# Designing a nanobody against a LysR family regulator

The target, a LysR family transcriptional regulator from Theionarchaea archaeon: MKACCKIWLESYDGKFILGEGTAQLLHAIEEKGSLSEAARLREISYAHAWRKIREIEKNLGTKVVKRRRGGKSGGSSFLTGEGKALLEEYEQLKKSVEAALQV

The starting nanobody: QVQLQESGGGLVQAGGSLRLSCAASGRTISTYHMGWFRQAPGKEREFVAAIYANVRLRYDADSVKGRFAISRDNAKNTVYLQMNSLKPEDTAVYYCAAAEPNRGEFEPEDINYWGQGTQVTVSS

Predicted starting complex, target first:
């Protein structure tokens, strides 16, 4: 039998910010440089991925994903500095909790 | 209306440290994103660090990462910038900034309130 957990970040007033599913979406955006490709990797629609990002940004109060007006490759997407910092906070928490479960 | 007043600037030798303070009055800052910007002569005002309302999130510019640390004391209605390992290129006027949370970026045009600035001069 193996212990498992679910981890997410909330604002102080209890609004959802980031969990594993949305953290993986942000990772995919950083890896692919494209929200549409990240959505494909995560097996969700582009509209769903975009809605998730907008909800994070609304509850956080700042942008997490930036679009770059592209040349030949069209538009691209990448994490803002805040987006990277948020993802790092989540991954550090996850690492700490997973270590505690290994007793 | 929020009024922001910086203090703690001055002259320091390279490798030294300073702590800037930003005292707020008029309203509590606990619900604002707070941050620091700086402006060297002949350059645009640039982002230094931010601490975010309602979450335990901080973000530092790459040029100061590992050397500067922003913090907040809501009981004193004050934001701090601890600056360590100072370099001549850190010489600038440092401005405290406050923004209401929204879906905008923490950029100069999104800032609701600015302090008057405090000079930091780092000599070699």
């Amino acid at each position: 039998m193996k212990a498992c957990c679910k981890i997410w970040l909330e604002s102080y007033d209890g609004k959802f910010i980031l969990g594993e599913g949305t953290a993986q979406l942000l990772h995919a955006i950083e890896e692919k440089g494209s929200l549409s490709e990240a959505a494909r990797l995560r097996e969700i629609s582009y509209a769903h991925a975009w809605r998730k990002i907008r909800e994070i940004e609304k509850n956080l109060g700042t942008k997490v994903v930036k679009r770059r007006r592209g040349g030949k490759s069209g538009g691209s997407s990448f994490l803002t500095g805040e987006g990277k910092a948020l993802l790092e906070e989540y991954e550090q928490l996850k690492k700490s909790v997973e270590a505690a479960l290994q007793v | 209306q929020v009024q922001l007043q910086e203090s703690g600037g001055g002259l320091v030798q390279a490798g030294g440290s300073l702590r800037l303070s930003c005292a707020a009055s008029g309203r509590t800052i606990s619900t604002y994103h707070m941050g620091w910007f700086r402006q060297a002569p002949g350059k645009e005002r640039e982002f230094v660090a931010a601490i975010y309302a309602n979450v335990r999130l901080r973000y530092d510019a790459d040029s100061v990462k590992g050397r500067f640390a922003i913090s907040r004391d809501n009981a004193k209605n004050t934001v701090y910038l601890q600056m360590n390992s100072l370099k001549p290129e850190d010489t600038a006027v440092y401005y405290c900034a406050a923004a209401e949370p929204n879906r905008g970026e923490f950029e100069p045009e999104d800032i609701n309130y600015w302090g008057q600035g405090t000079q930091v001069t780092v000599s070699s």

The site spans target helices bearing Leu60, Glu82, Ala85 and Leu86, and loops around Tyr12 and Gly61 to Lys63. The nanobody meets it mainly with its second and third binding loops, CDR2 and CDR3. Residues are numbered sequentially along each chain, not by an antibody scheme.

All structures and binding effects here are computed, not measured. Every change is made to the working design, the best nanobody so far, and judged against it.

## Tyr59→Glu

What does glutamate do at position 59 of CDR2? The design is predicted to bind far more weakly. The original tyrosine rests against the target's Gly81 and Glu82, whereas the variant cannot be placed reliably on the target. Repulsion between the new carboxylate and Glu82 is a likely cause.

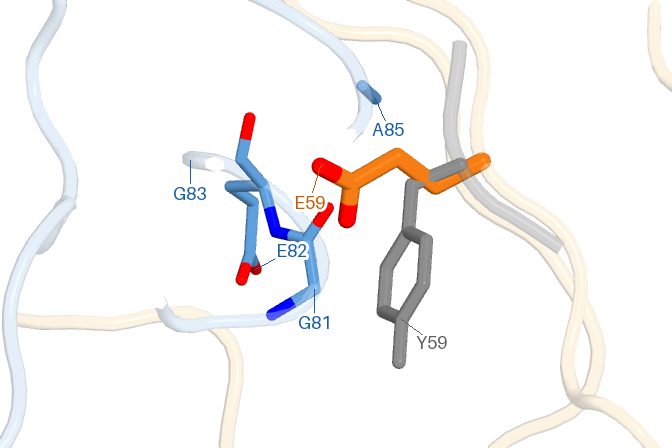
Tyr59→Glu overlaid on the earlier pose, with the old side chain gray, the new one orange, and target Gly81, Glu82, Gly83 and Ala85 blue. Here and below, any dashes link polar atoms that lie close in one sampled model; the discussion ignores those that don't recur across predictions.

## Leu57→Phe

How does phenylalanine fare in place of Leu57 in CDR2? It comes out behind in the prediction. Leucine sits in a hydrophobic patch formed by target Leu60, Ala85 and Leu86. With phenylalanine, no dependable binding arrangement emerges, perhaps because the rigid, larger ring fits that patch poorly.

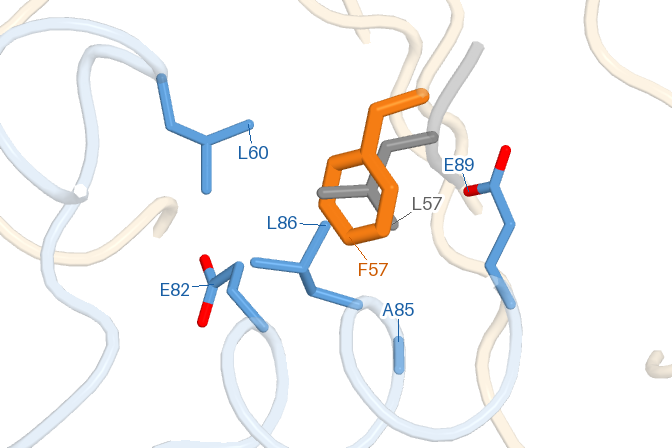
Leu57→Phe with target Leu60, Glu82, Ala85, Leu86 and Glu89.

## Pro101→Ile

What follows when Pro101 in CDR3 becomes isoleucine? The predicted effect is negative. Proline only grazes target Gly61, and the variant's position on the target is uncertain, so contacts explain little. Proline restricts the backbone and may help hold the loop in shape.

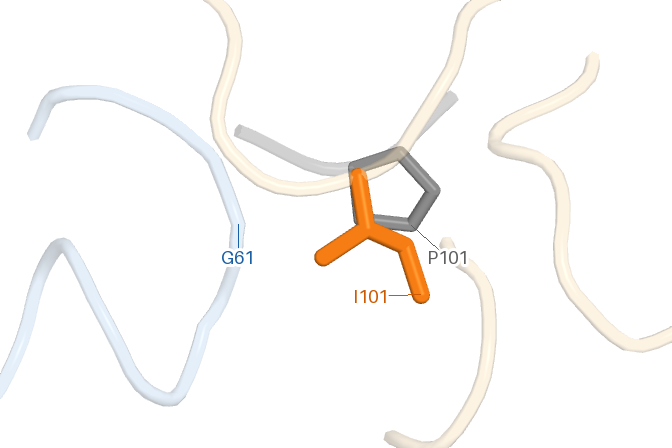
Pro101→Ile beside target Gly61.

## Leu57→Val and Asn102→Ser

What happens when valine replaces Leu57 and serine replaces Asn102 in CDR3? The pair scores far below the working design and yields no trustworthy model of the complex. Valine may be too short to reach target Leu60, Ala85 and Leu86 as leucine does. Binder Asn102 makes backbone hydrogen bonds with target Gly61 and Thr62, which serine could in principle keep, but the two effects cannot be separated.

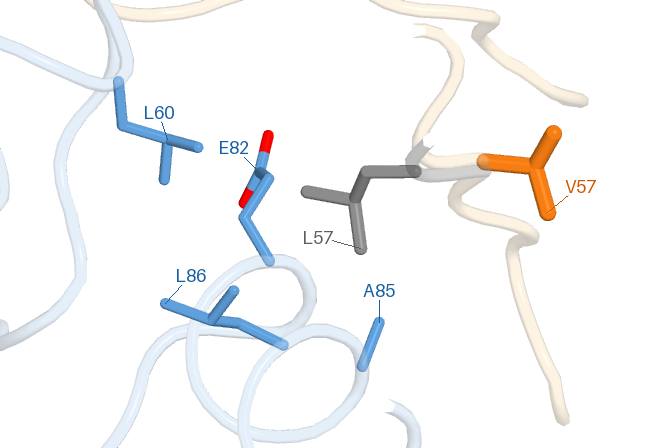
Leu57→Val overlaid on the earlier pose, with target Leu60, Glu82, Ala85 and Leu86.

## Arg56→Glu

How does reversing the charge at position 56 of CDR2 affect the design? It is predicted to bind much more weakly. Arginine makes only glancing contact with target Tyr12 and Glu89, yet the glutamate variant has no convincing placement. Charges act at a distance, so the change may turn attraction to Glu89 into repulsion.

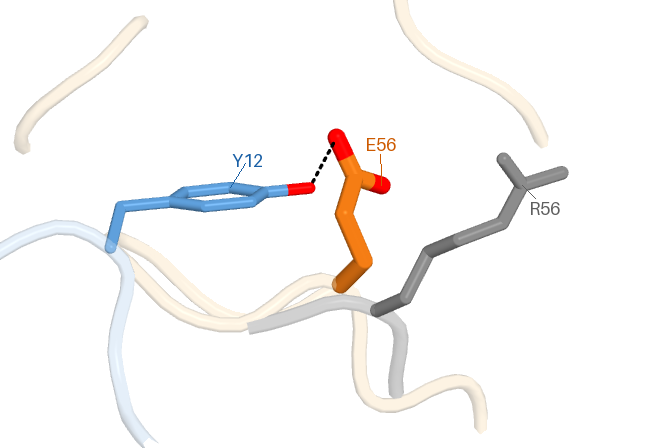
Arg56→Glu near target Tyr12.

## Tyr59→Ser

What does a small, neutral serine do in place of Tyr59? It scores below the working design. The ring's packing against target Gly81 and Glu82 disappears, leaving only a faint touch on Ala85. The penalty is milder than with glutamate, suggesting that both reach and charge matter here.

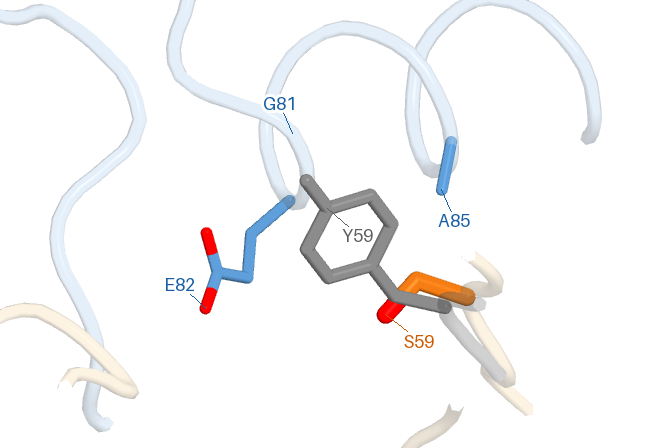
Tyr59→Ser with target Gly81, Glu82 and Ala85.

## Arg58→Ala

What comes of trimming Arg58 in CDR2 to alanine? The predicted effect is negative. Either residue merely brushes target Ala85, and the differences appear elsewhere. Binder Asn54 gains contact with target Asp13, but binder Arg103 loses its packing against target Glu57, and binder Gly104 loses its backbone hydrogen bond with target Lys63. Arg58 may support the interface indirectly, through loop shape or charge.

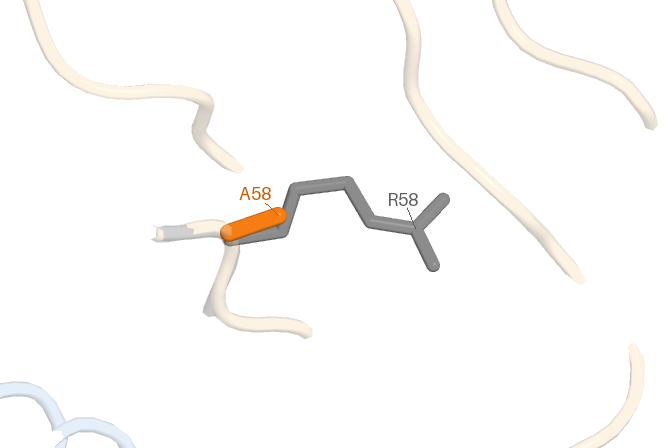
Arg58→Ala, with no target residue close enough to draw.

## Tyr59→Arg

How does arginine compare with tyrosine at position 59? It is predicted to bind more tightly, and this becomes the working design. Arginine keeps the packing against target Gly81 and Glu82 and adds a salt bridge to Glu82. In CDR3, the Phe106 backbone gains a hydrogen bond to that same glutamate, while binder Glu105 settles against target Thr80, though also near the like charge of Glu82.

Length combined with positive charge would explain the whole series: serine lacks the reach, glutamate repels, and arginine both reaches and attracts.

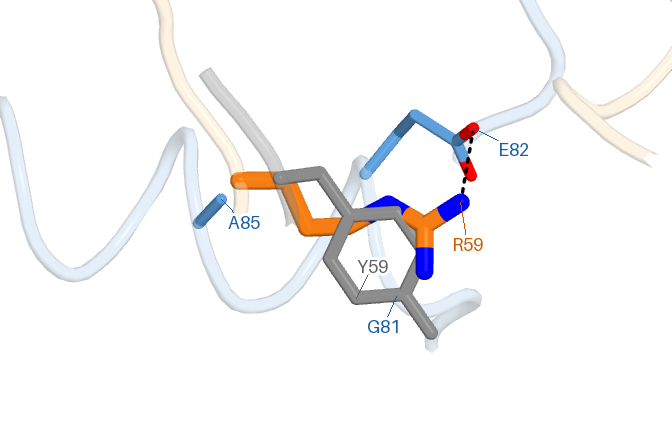
Tyr59→Arg with target Gly81, Glu82 and Ala85.

## Thr28→Ser and Asn102→Gly

What results from serine at position 28 of CDR1 together with glycine at 102? The pair comes out ahead in the prediction, and both changes are kept. Position 28 has no lasting target contact before or after. In the preceding working design, the Asn102 backbone bonds only to target Gly61; glycine bonds to Thr62 as well. Binder Glu105 also gains packing against target Lys66 and is no longer close to target Glu82. Glycine's flexibility may help the loop settle, but neither change is tested alone.

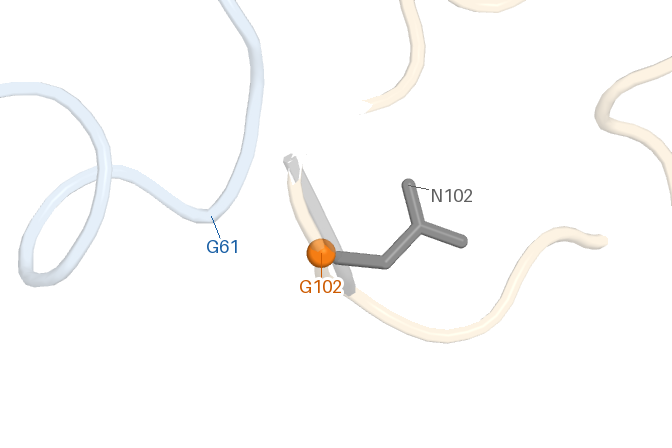
Asn102→Gly beside target Gly61.

## Tyr52→Arg

What does arginine do in place of Tyr52 in CDR2? The design falls far behind in the prediction. Tyrosine lies against target Glu82 and hydrogen-bonds to it, while the arginine variant finds no reliable fit. A nearby acid is evidently no guarantee that arginine suits a position, and this one may need the ring's shape.

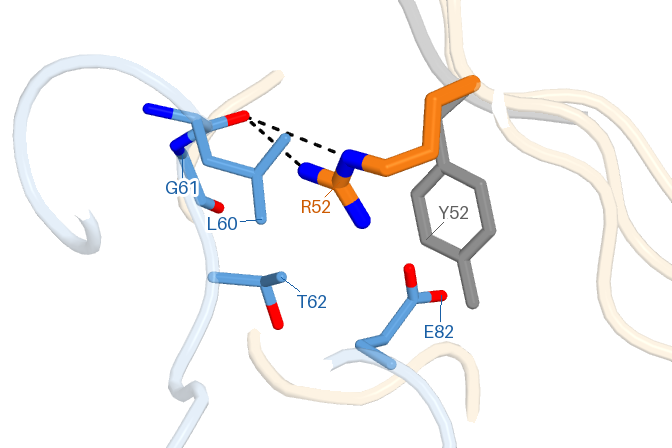
Tyr52→Arg with target Leu60, Gly61, Thr62 and Glu82.

## Asn112→Asp

How does the design respond when Asn112 in CDR3 becomes aspartate? It scores below the working design. Neither residue stays in contact with the target. Elsewhere, target Thr62 gains packing from binder Tyr52 but loses its backbone hydrogen bond with binder Gly102. That loss or the added negative charge could contribute, though the contacts give no clear answer.

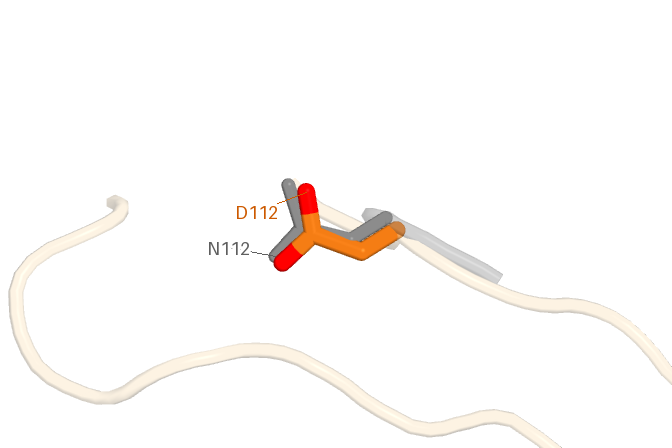
Asn112→Asp, with no target residue close enough to draw.

## Asp110→Asn

What is the effect of asparagine in place of Asp110 in CDR3? The predicted effect is positive, and Asn110 joins the working design. This position also makes no steady target contact in either form. Binder Tyr52 gains packing against target Thr62, but binder Gly102 and Gly104 lose backbone bonds to target Thr62 and Lys63, respectively, and binder Glu105 again approaches target Glu82. These shifts do not explain the gain; removing a negative charge might.

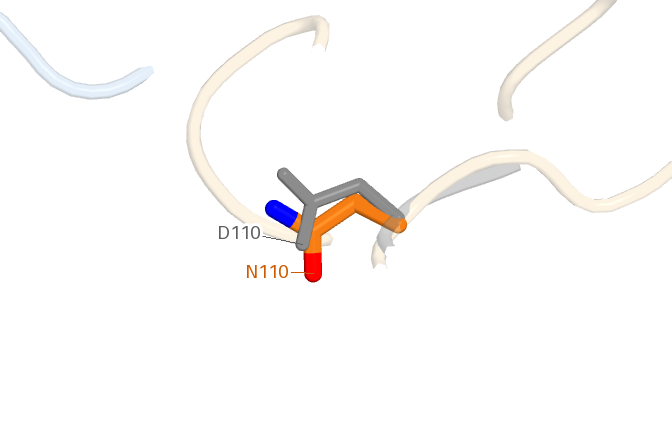
Asp110→Asn, with no target residue close enough to draw.

## Asn54→Gly

What happens when Asn54 in CDR2 is reduced to glycine? Predicted binding is about the same, and the working design keeps asparagine. Hydrogen bonds to target Asp13 vanish, while the backbone-to-backbone bond with target Tyr12 survives. The Asp13 bonds seem to add little, as is common when water can satisfy the same polar groups.

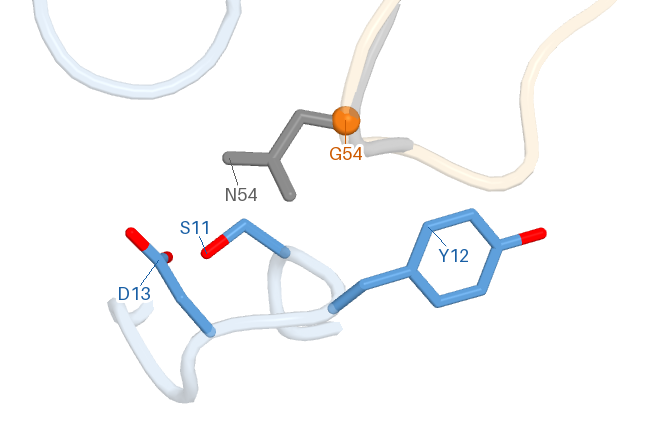
Asn54→Gly with target Ser11, Tyr12 and Asp13.

## Gly102→Leu

How does leucine fare in place of Gly102? It scores about level with the working design and is not adopted. Leucine retains the backbone bond to target Gly61 and adds packing against Lys58 and Gly61, while binder Glu105 loses its packing against target Lys63. There appears to be room for a larger side chain, with gains and losses perhaps cancelling.

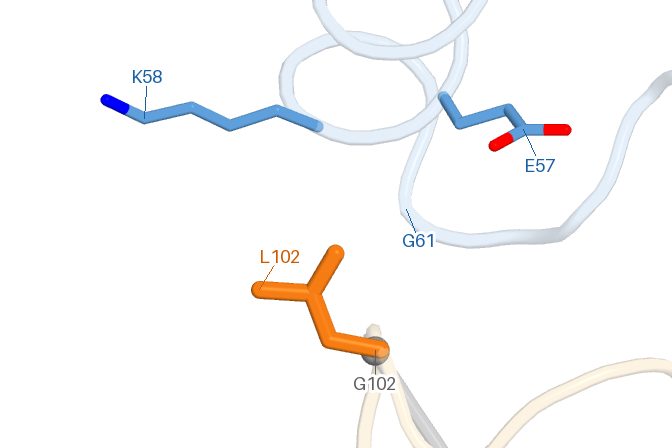
Gly102→Leu with target Glu57, Lys58 and Gly61.

## Asn54→Gly and Gly104→Gln

What does glycine at 54 do when paired with glutamine at 104 in CDR3? The design is predicted to bind more tightly, and both changes carry forward. Gly54 again gives up target Asp13 and keeps its bond with Tyr12. Gln104 retains glycine's backbone bond to target Thr62 and restores the one with Lys63. Binder Val55 and Arg56 gain packing against target Ile17 and Tyr12, respectively, and binder Gly102 regains its bond with target Thr62.

Since Asn54→Gly alone is neutral, the gain probably depends on Gln104, by itself or with Gly54. Its bonds run through the backbone, suggesting an effect on loop shape.

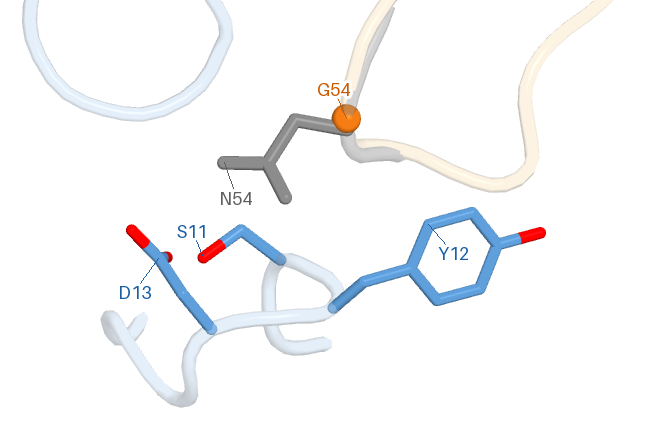
Asn54→Gly in the paired design, with target Ser11, Tyr12 and Asp13.

## Phe106→Lys

What follows from replacing Phe106 in CDR3 with lysine? The predicted effect is strongly negative. Phenylalanine hydrogen-bonds to target Glu82 through its backbone, which lysine could also do, yet the variant has no well-defined place on the target. The aromatic ring may brace the loop so that this bond can form.

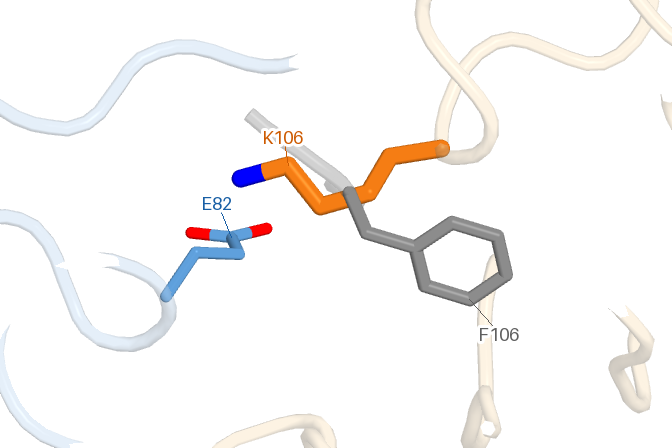
Phe106→Lys near target Glu82.

## Tyr52→Asp and Gly102→Ala

How do aspartate at 52 and alanine at 102 fare together? They score far below the working design, with no dependable model of the complex. Beforehand, binder Tyr52 lies against target Thr62 and Glu82 and hydrogen-bonds to the latter, while binder Gly102 pairs with the backbone of target Gly61 and Thr62. Trading the ring for an acid beside Glu82 is the likelier cause, since position 102 tolerates leucine, but neither change is isolated.

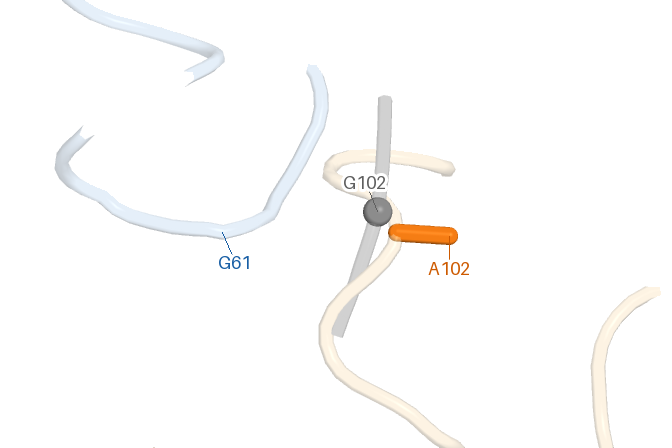
Gly102→Ala overlaid on the earlier pose, beside target Gly61.

## What this target wants from a binder

The best design overall carries Thr28→Ser, Asn54→Gly, Tyr59→Arg, Asn102→Gly, Gly104→Gln and Asp110→Asn. It scores far above the starting nanobody, and its interface is predicted with confidence.

Its sequence: QVQLQESGGGLVQAGGSLRLSCAASGRSISTYHMGWFRQAPGKEREFVAAIYAGVRLRRDADSVKGRFAISRDNAKNTVYLQMNSLKPEDTAVYYCAAAEPGRQEFEPENINYWGQGTQVTVSS

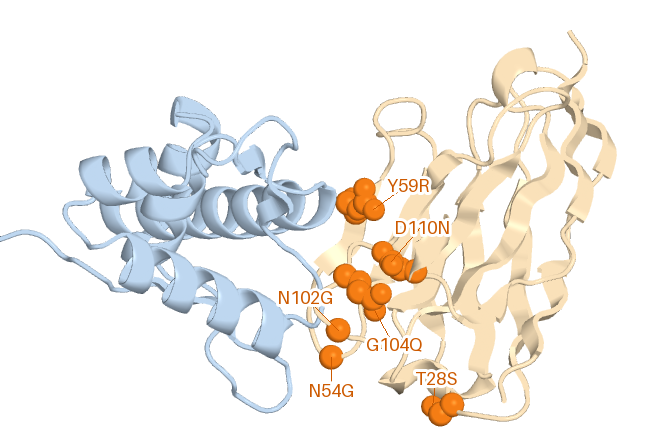
The final complex, with the target pale blue, the binder pale orange and the side chains that differ from the start as orange spheres.

In CDR2, the predictions favor side chains matched closely to the target surface. Binder Tyr52 offers a hydrogen-bonding ring to target Glu82, and binder Arg59 offers it a long, positive partner. Leucine at 57 suits the patch of target Leu60, Ala85 and Leu86, with binder Val55 adding hydrophobic contact alongside. Arginine is favored at 56, where it forms a salt bridge with target Glu89 in the final model, and is preferred to alanine at 58.

In CDR3, the predictions favor a loop whose backbone at 102 and 104 pairs with target Gly61 to Lys63, a stretch that binder His33 also holds. Glycine or leucine serves at 102, and glutamine at 104 is favored alongside Gly54. Binder Pro101 and Phe106 appear worth keeping, possibly for loop shape. Binder Arg103 and Glu105 form modelled salt bridges with target Glu57 and Lys66, respectively, though neither position is varied.

The predictions argue against acids at binder positions 56, 59 and 112, a short side chain at 59 and a bulky ring at 57. They lean toward less negative charge, but not toward positive charge bought at the cost of the rings at 52 or 106.